A surface crowded with charged side chains is hard to bind, because each buried charge gives up water and needs a partner in return. The site on competence protein ComEA from Alphaproteobacteria posed this problem: one helix displayed Glu24, Arg27, Glu30, Glu31 and Arg32 alongside the nonpolar ring of Phe23. All structures here were modelled, so every binding effect is a prediction rather than a measurement.

Target: MIDLNAATAEELDSVPMLKGHGFEIVRYREERGRFTSLRQLDEVPGLSGKTDGVSDRVTVDDQGNPEVRSR

Starting antibody Fv: VH: QVQLVQSGAEVKKPGASVKVSCKASGYTFTDGAMHWVRQAPGQGLEWMGRIGPYNGDPKYAPRLQDRVTMTRDTSTSTVYMELSSLRSEDTAVYYCARAGFFYEDSSYGFWYWGQGTTVTVSS VL: DVVMTQSPLSLPVTLGQPASISCKSSQSLYYYDRPTGLNWFQQRPGQSPRRLIYKVSNRSSGVPDRFSGSGSGTDFTLKISRVEAEDVGVYYCMQDFNPIKTFGQGTRLEIK

The predicted pose of the binder on its target:
């Protein structure tokens, strides 16, 4: 599982439905805020309607909270 | 309607600090990062850094990272930029700026700009 | 840091004539097979900057169609097909390909 909130553009590009969009995903979270749901991928330029099945490969939960990770 | 309104002009001595505010209105304040860009007299634009929309995580230009601090107050929809150990070279107009919303073509670069705050550092 | 280099730094133009401004990046702004992360700003005298062009070639809403952007890799161009008096000001390229943003030095456009 790749974490949308921690992954590099290269790691995101390794997910087939996200290939070529890793830069825009990283830019989105830097400018618009961390992802709180996978649905927000539809707001990323170039990804609307292209994210079917993404929940099998990516997550938003466990990598973006340093406090949770340190427990 | 989105507005970014900055605090008034400041005059400082070398070695002091300055804190400039940028109050946002017309949108949900936490929907985007706020950037700071400065412009010395007769000079070009220099990106200083940004404060993230989430938990206020900042990212600073390497040249300034030792002296700049960006913070925010979500209850007043205000972002602050503080620059310490001021020198005459820090005399500039300081702008806050941000990208547009995700559903607009304005989502790249900086669509919204504050009016600028003049900071003068003189002995 | 990605260094952005503009030329010319001063551009006097006859009213109604074309103008062209070059911007070169020290690193490729190519993502896979397309350039991205390159924006152009206009700053009129006494005003805050405004975005003209985003993602190399896309005009911002409200920008006249006499402004166009092009380029790829490390070489980018802003063109004004017919300069008008209101176009006087300073033009900046900026890369936002990297989390650390950088501007070109600016090009001052003047009517001669």
């Amino acid at each position: 599982m790749i974490d949308l909130n921690a992954a590099t553009a290269e790691e995101l590009d390794s997910v087939p439905m996200l290939k070529g969009h890793g830069f825009e995903i990283v830019r989105y979270r830097e400018e618009r805020g961390r992802f709180t749901s996978l649905r927000q991928l539809d707001e990323v330029p170039g990804l609307s309607g292209k994210t079917d099945g993404v929940s099998d490969r990516v997550t938003v939960d466990d990598q973006g909270n340093p406090e949770v990770r340190s427990r | 309607q989105v507005q970014l309104v900055q605090s008034g002009a400041e005059v400082k001595k070398p070695g002091a600090s300055v804190k400039v505010s940028c109050k946002a209105s017309g949108y949900t304040f936490t929907d985007g990062a706020m950037h700071w860009v400065r412009q010395a007299p007769g000079q070009g634009l220099e990106w200083m850094g940004r404060i993230g929309p989430y938990n206020g995580d900042p990212k600073y230009a390497p040249r300034l990272q030792d002296r700049v601090t960006m913070t925010r107050d979500t209850s007043t929809s205000t972002v602050y930029m503080e620059l310490s150990s001021l020198r005459s070279e820090d005399t500039a107009v300081y702008y806050c700026a941000r990208a547009g919303f995700f559903y607009e073509d304005s989502s790249y670069g900086f669509w919204y700009w504050g009016q600028g705050t003049t900071v003068t550092v003189s002995s | 840091d990605v260094v952005m280099t503009q030329s010319p730094l001063s551009l006097p133009v006859t009213l109604g004539q074309p103008a062209s401004i070059s911007c070169k990046s020290s690193q490729s702004l190519y993502y896979y097979d397309r350039p991205t992360g390159l924006n152009w700003f206009q700053q009129r005298p006494g005003q805050s900057p405004r975005r003209l062009i985003y993602k190399v070639s896309n005009r911002s809403s409200g920008v006249p169609d006499r402004f166009s952007g092009s380029g790829s890799g490390t070489d980018f161009t802003l063109k004004i097909s017919r300069v008008e008096a209101e176009d006087v000001g300073v033009y900046y390229c900026m890369q936002d390909f990297n989390p650390i943003k950088t501007f070109g030095q600016g090009t001052r456009l003047e009517i001669k």

Binder residues are marked HC (heavy chain) or LC (light chain) and numbered sequentially along each chain; unmarked residues are the target's. Initially, HC Arg50 paired with Glu30, HC Ala33 and HC His35 hydrogen-bonded to Glu31, and the light chain gathered around Phe23. Each round modified the parent, meaning the best design so far.

## Round 1: HC 54 and 102

HC Tyr54Glu + HC Phe102Arg was predicted to be neutral for binding. The tyrosine had lain against Gly33 and Arg34, hydrogen-bonding to the latter's backbone; glutamate formed a salt bridge with Arg32 instead. The phenylalanine had rested on Glu43, which arginine only grazed. Gains and losses may have cancelled, and the parent stayed.

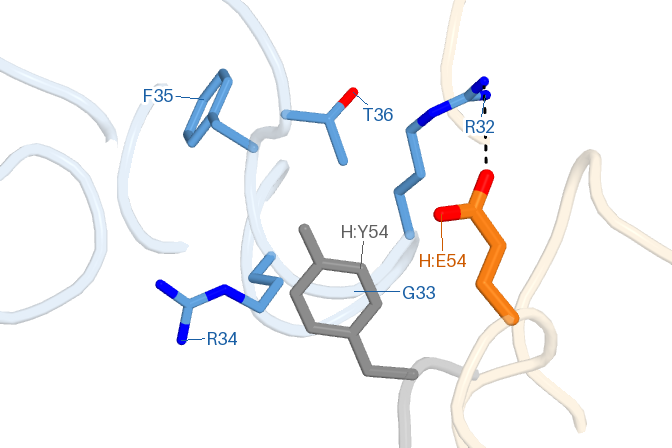
HC Tyr54Glu beside Arg32, Gly33 and Arg34, with the old side chain gray, the new one orange and target residues blue. Each close-up shows one of several predicted models, with close polar atoms joined by dashes; the text follows the consensus of the predictions, so the two can differ.

## Round 2: HC 32

The computed outcome of HC Gly32Leu was no real change in binding. Glycine had scarcely reached Glu31 and Arg32, whereas leucine packed against Arg32. That added contact was apparently insufficient in this setting, and the substitution was not kept.

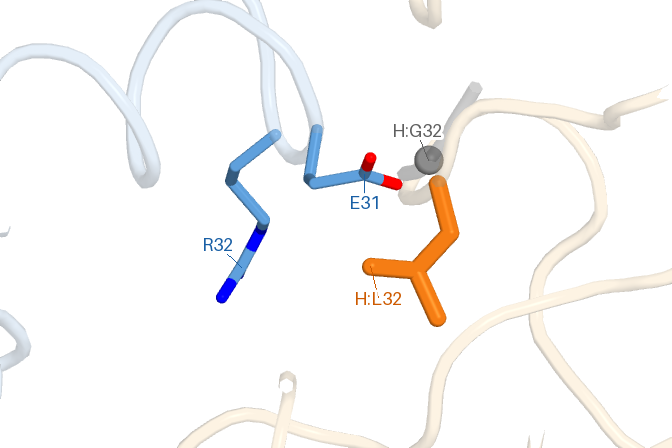
HC Gly32Leu beside Glu31 and Arg32.

## Round 3: LC 36 and 100

The LC Thr36Leu + LC Ile100Pro mutant was expected to bind much as the parent did, and was set aside. Leucine lost the threonine's contact with Phe23, suggesting that this contact mattered little. Neither residue at LC 100 engaged the target steadily.

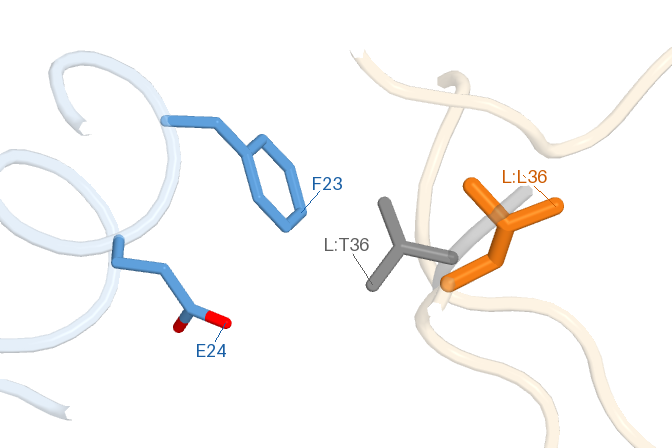
LC Thr36Leu near Phe23 and Glu24.

## Round 4: HC 32, 55 and 99

For HC Gly32Leu + HC Asn55Asp + HC Ala99Ile, predicted binding was far higher, making this the new parent. Where glycine and alanine had made only glancing contact, leucine covered Glu31 and Arg32, and isoleucine pressed on Glu31. The aspartate just reached Arg34. The pose shifted, bringing HC Phe102 onto Arg27 and Glu31.

Charged side chains have hydrocarbon stems, which the larger nonpolar residues plausibly enclosed. Leucine alone had done little, so the gain needed at least one of its companions.

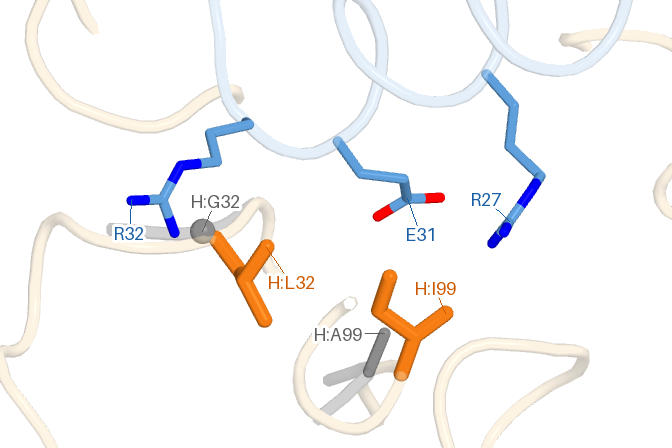
HC Gly32Leu + HC Ala99Ile with Arg27, Glu31 and Arg32.

## Round 5: HC 32 and 108

Set against the parent, HC Leu32Glu + HC Tyr108Gly was far inferior in modelled binding and was dropped. The variant could not be placed reliably, so only the old contacts offered clues. Leucine had packed on Glu31, which a glutamate might repel, and glycine could not reproduce the tyrosine's hydrogen bond to Glu24 or its packing on Arg27. Either substitution could have been responsible.

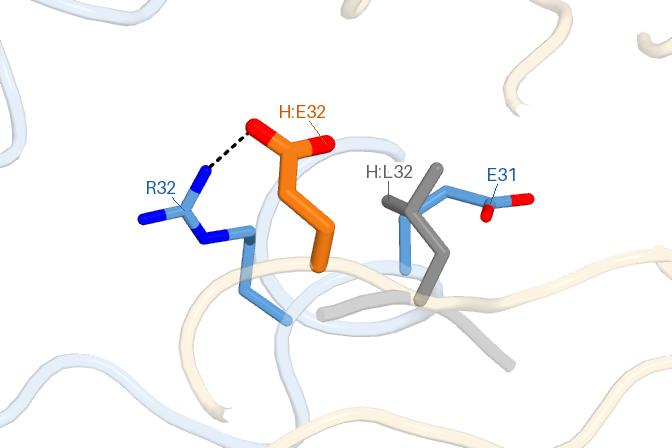
HC Leu32Glu with Glu31 and Arg32.

## Round 6: HC 53

Given HC Pro53Ala, the binder was predicted to bind no differently. Proline had rested on Glu31, Arg32 and Gly33, while alanine made no lasting contact, and HC Leu32 lost touch with Arg32. The contacts did not explain this tolerance. Proline was retained.

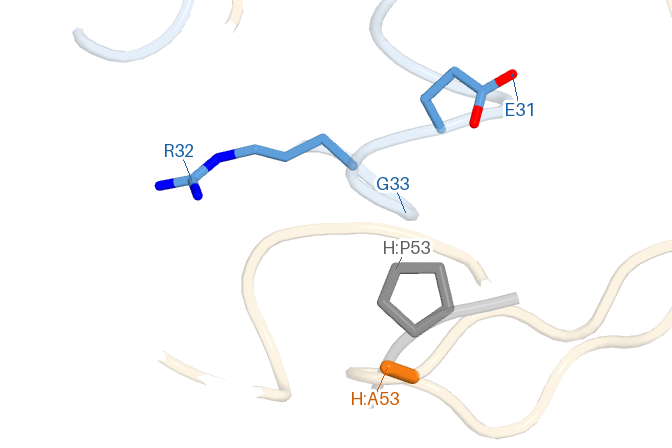
HC Pro53Ala near Glu31, Arg32 and Gly33.

## Round 7: HC 54 and 105, LC 37

HC Tyr54Leu + HC Asp105Gly + LC Gly37Tyr was predicted to be neutral and was not adopted. HC 54 only brushed Arg32 before and after, and HC 105 had no steady partner. The new LC tyrosine packed on Phe23 and Glu24 and hydrogen-bonded to the latter. However, HC Phe102 left Arg27 and LC Tyr31 lost packing on Asp13 and Gly22, perhaps offsetting that gain.

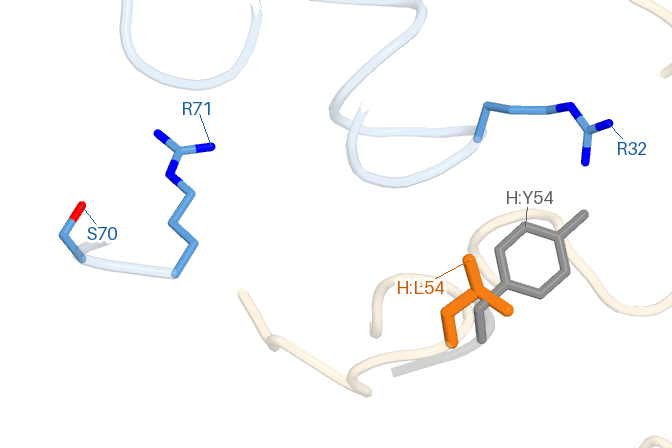
HC Tyr54Leu near Arg32, Ser70 and Arg71.

## Round 8: HC 32

The outcome of HC Leu32Asn was a predicted loss of binding. Asparagine merely skimmed Glu31 and Arg32, where leucine had packed, and LC Tyr31 changed hydrogen-bond partners. Since asparagine is branched like leucine but polar, the position seemed to prefer nonpolar bulk in this parent. Leucine stayed.

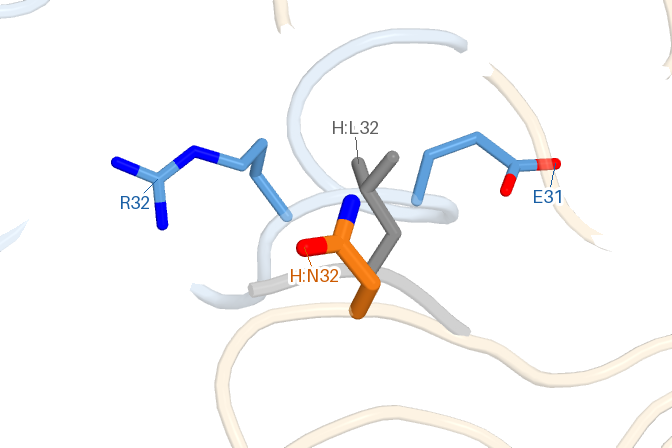
HC Leu32Asn beside Glu31 and Arg32.

## Round 9: LC 37

The LC Gly37Gln mutant was expected to bind more avidly and became the parent. Glutamine reached Phe23, which glycine had not, while LC Thr36 withdrew from that ring. Elsewhere, HC Tyr103 gained hydrogen bonds to Arg32 and the Glu43 backbone and settled on Pro45. Part of the benefit may therefore have been indirect.

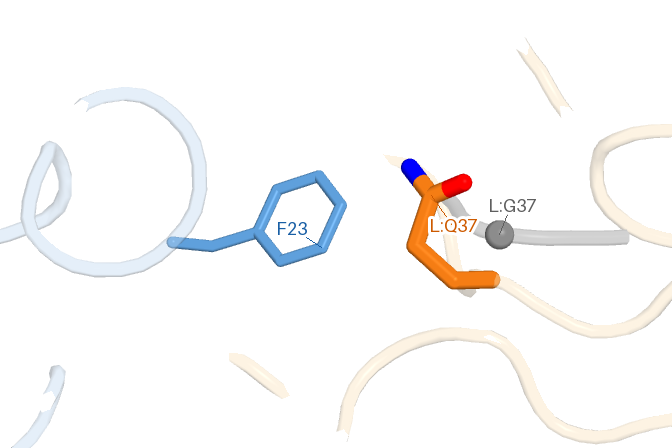
LC Gly37Gln beside Phe23.

## Round 10: HC 50 and 108, LC 37

For HC Arg50Tyr + HC Tyr108His + LC Gln37Lys, computed binding was far lower, and the parent stood. No trustworthy pose emerged. The replaced residues had supplied, respectively, the salt bridge to Glu30, hydrogen bonds to Glu24 and Arg27, and packing on Phe23. Losing the charge pair was a plausible cause, but it was not tested alone.

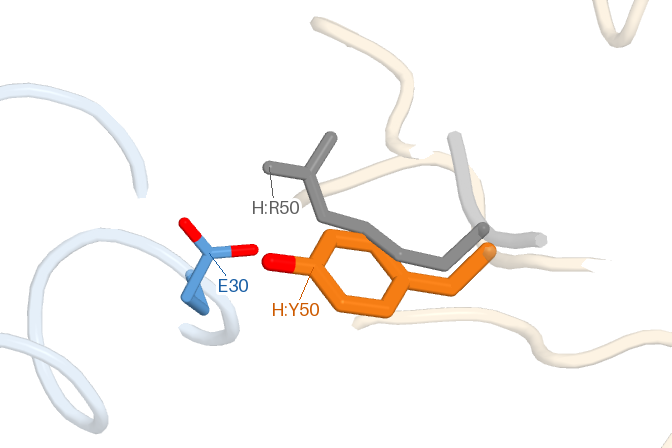
HC Arg50Tyr near Glu30, with the variant laid onto the parent's pose.

## Round 11: HC 101 and 107

Compared with the parent, HC Phe101Glu + HC Ser107Arg showed superior predicted binding, and both substitutions were carried forward. Serine had hydrogen-bonded to Arg27; the longer, positive arginine paired with Glu24 instead. HC Tyr108 released both target residues, and LC Asp96 formed a salt bridge with Arg27.

Two target charges thus exchanged neutral partners for oppositely charged ones, which probably helped. HC 101 made no steady contact in either form, although an indirect contribution remained possible.

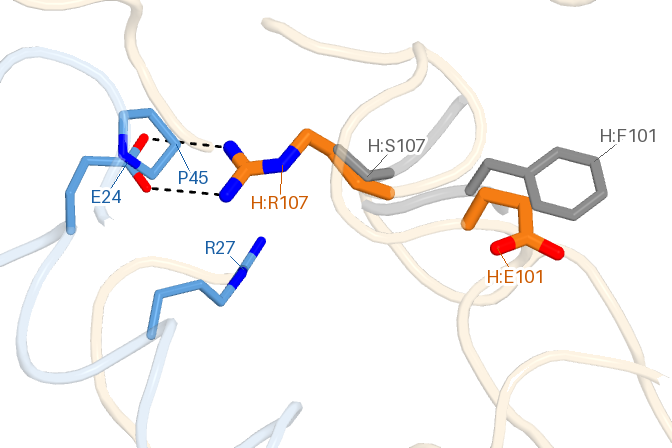
HC Phe101Glu + HC Ser107Arg with Glu24, Arg27 and Pro45.

## Round 12: HC 107, LC 34 and 37

With HC Arg107Tyr + LC Arg34Lys + LC Gln37Phe, the binder was expected to bind far worse, so the parent remained. In a shifted pose, tyrosine made backbone hydrogen bonds and lay against Arg27 and Pro45, but the Glu24 salt bridge was gone. Lysine touched Gly20 without the arginine's hydrogen bond, and phenylalanine covered Glu24 as well as Phe23. The new contacts apparently could not replace those lost, though no single substitution was isolated.

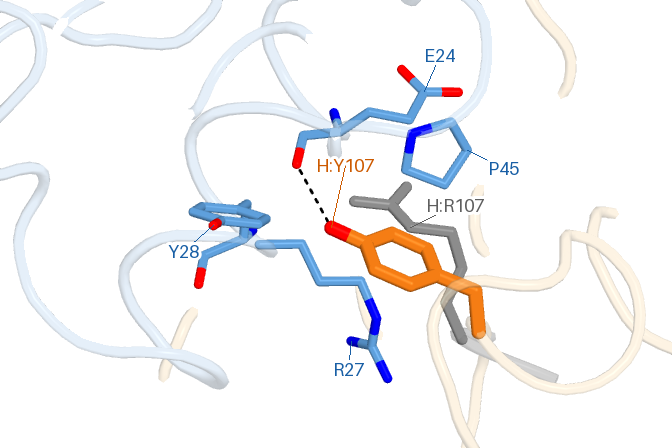
HC Arg107Tyr among Glu24, Arg27, Tyr28 and Pro45, with the parent laid onto the variant's pose.

## Round 13: HC 103

HC Tyr103Leu was predicted to be detrimental and was discarded. Tyrosine had hydrogen-bonded to Arg32 and the Glu43 backbone while resting on Pro45. Leucine, shorter and lacking a hydroxyl, hardly reached Glu43 or Pro45. Nonpolar character alone seemed insufficient here.

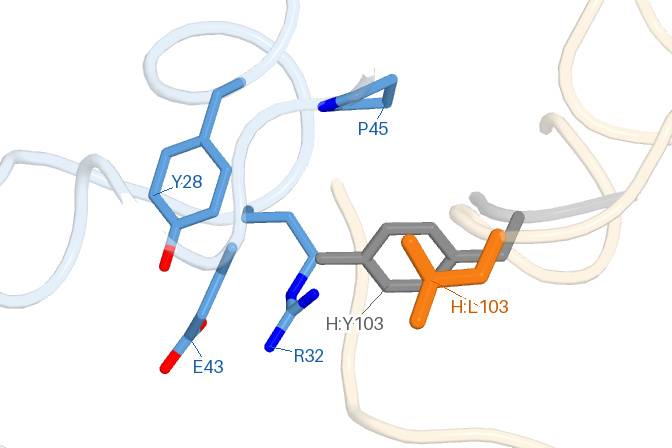
HC Tyr103Leu with Tyr28, Arg32, Glu43 and Pro45.

## Round 14: HC 32

The modelled outcome of HC Leu32Gly was a large loss of binding, and leucine was kept. Glycine gave up the packing on Arg32 and only grazed Glu31. HC Tyr103 also lost its hydrogen bond to Arg32, suggesting that leucine had helped position that side chain. The same two residues had been interchangeable in round 2, so leucine's value appeared to depend on the surrounding interface.

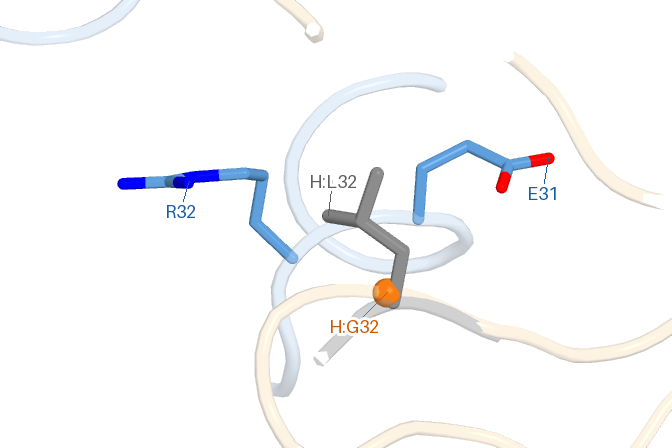
HC Leu32Gly beside Glu31 and Arg32.

## Round 15: LC 32

The LC Tyr32Thr mutant was expected to bind less avidly and was not kept. The ring had spanned Asp13, Lys19 and Gly20, whereas threonine held no steady contact. Neighbouring LC Tyr31 also lost contacts with Asp13, Gly20 and Gly22, so the two tyrosines may have supported each other.

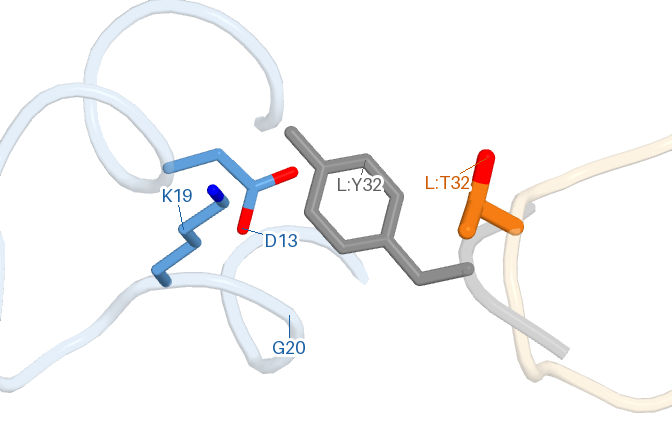
LC Tyr32Thr near Asp13, Lys19 and Gly20.

## The resulting design

The best design came from round 11, and its predicted binding far exceeded that of the start. It carried HC Gly32Leu + HC Asn55Asp + HC Ala99Ile + HC Phe101Glu + HC Ser107Arg + LC Gly37Gln.

Final sequence: VH: QVQLVQSGAEVKKPGASVKVSCKASGYTFTDLAMHWVRQAPGQGLEWMGRIGPYDGDPKYAPRLQDRVTMTRDTSTSTVYMELSSLRSEDTAVYYCARIGEFYEDSRYGFWYWGQGTTVTVSS VL: DVVMTQSPLSLPVTLGQPASISCKSSQSLYYYDRPTQLNWFQQRPGQSPRRLIYKVSNRSSGVPDRFSGSGSGTDFTLKISRVEAEDVGVYYCMQDFNPIKTFGQGTRLEIK

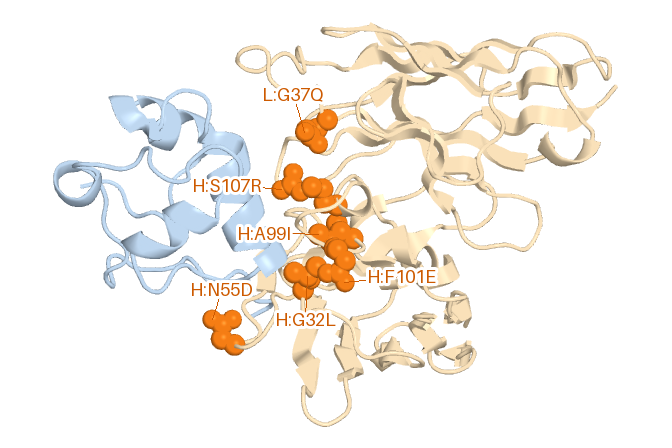
The final complex, with the target pale blue, the binder pale orange and side chains that differ from the start as orange spheres.

The predictions favored nonpolar bulk around Glu31 and Arg32, supplied by HC Leu32 together with HC Ile99, although the isoleucine was never tested alone. They also favored tyrosine at HC 103 to link Arg32, Glu43 and Pro45, tyrosine at LC 32 beside Asp13 and Gly20, and glutamine at LC 37, joining LC Tyr31 and LC Phe97 around Phe23. The preferred model matched the helix with opposite charges: HC Arg107 for Glu24, LC Asp96 for Arg27 and HC Arg50 for Glu30, though none of these pairs was examined in isolation.

In the developed interface, the predictions disfavored glycine or polar residues at HC 32, shorter side chains at HC 103 or LC 32, and combinations that traded either salt-bridging HC arginine for tyrosine.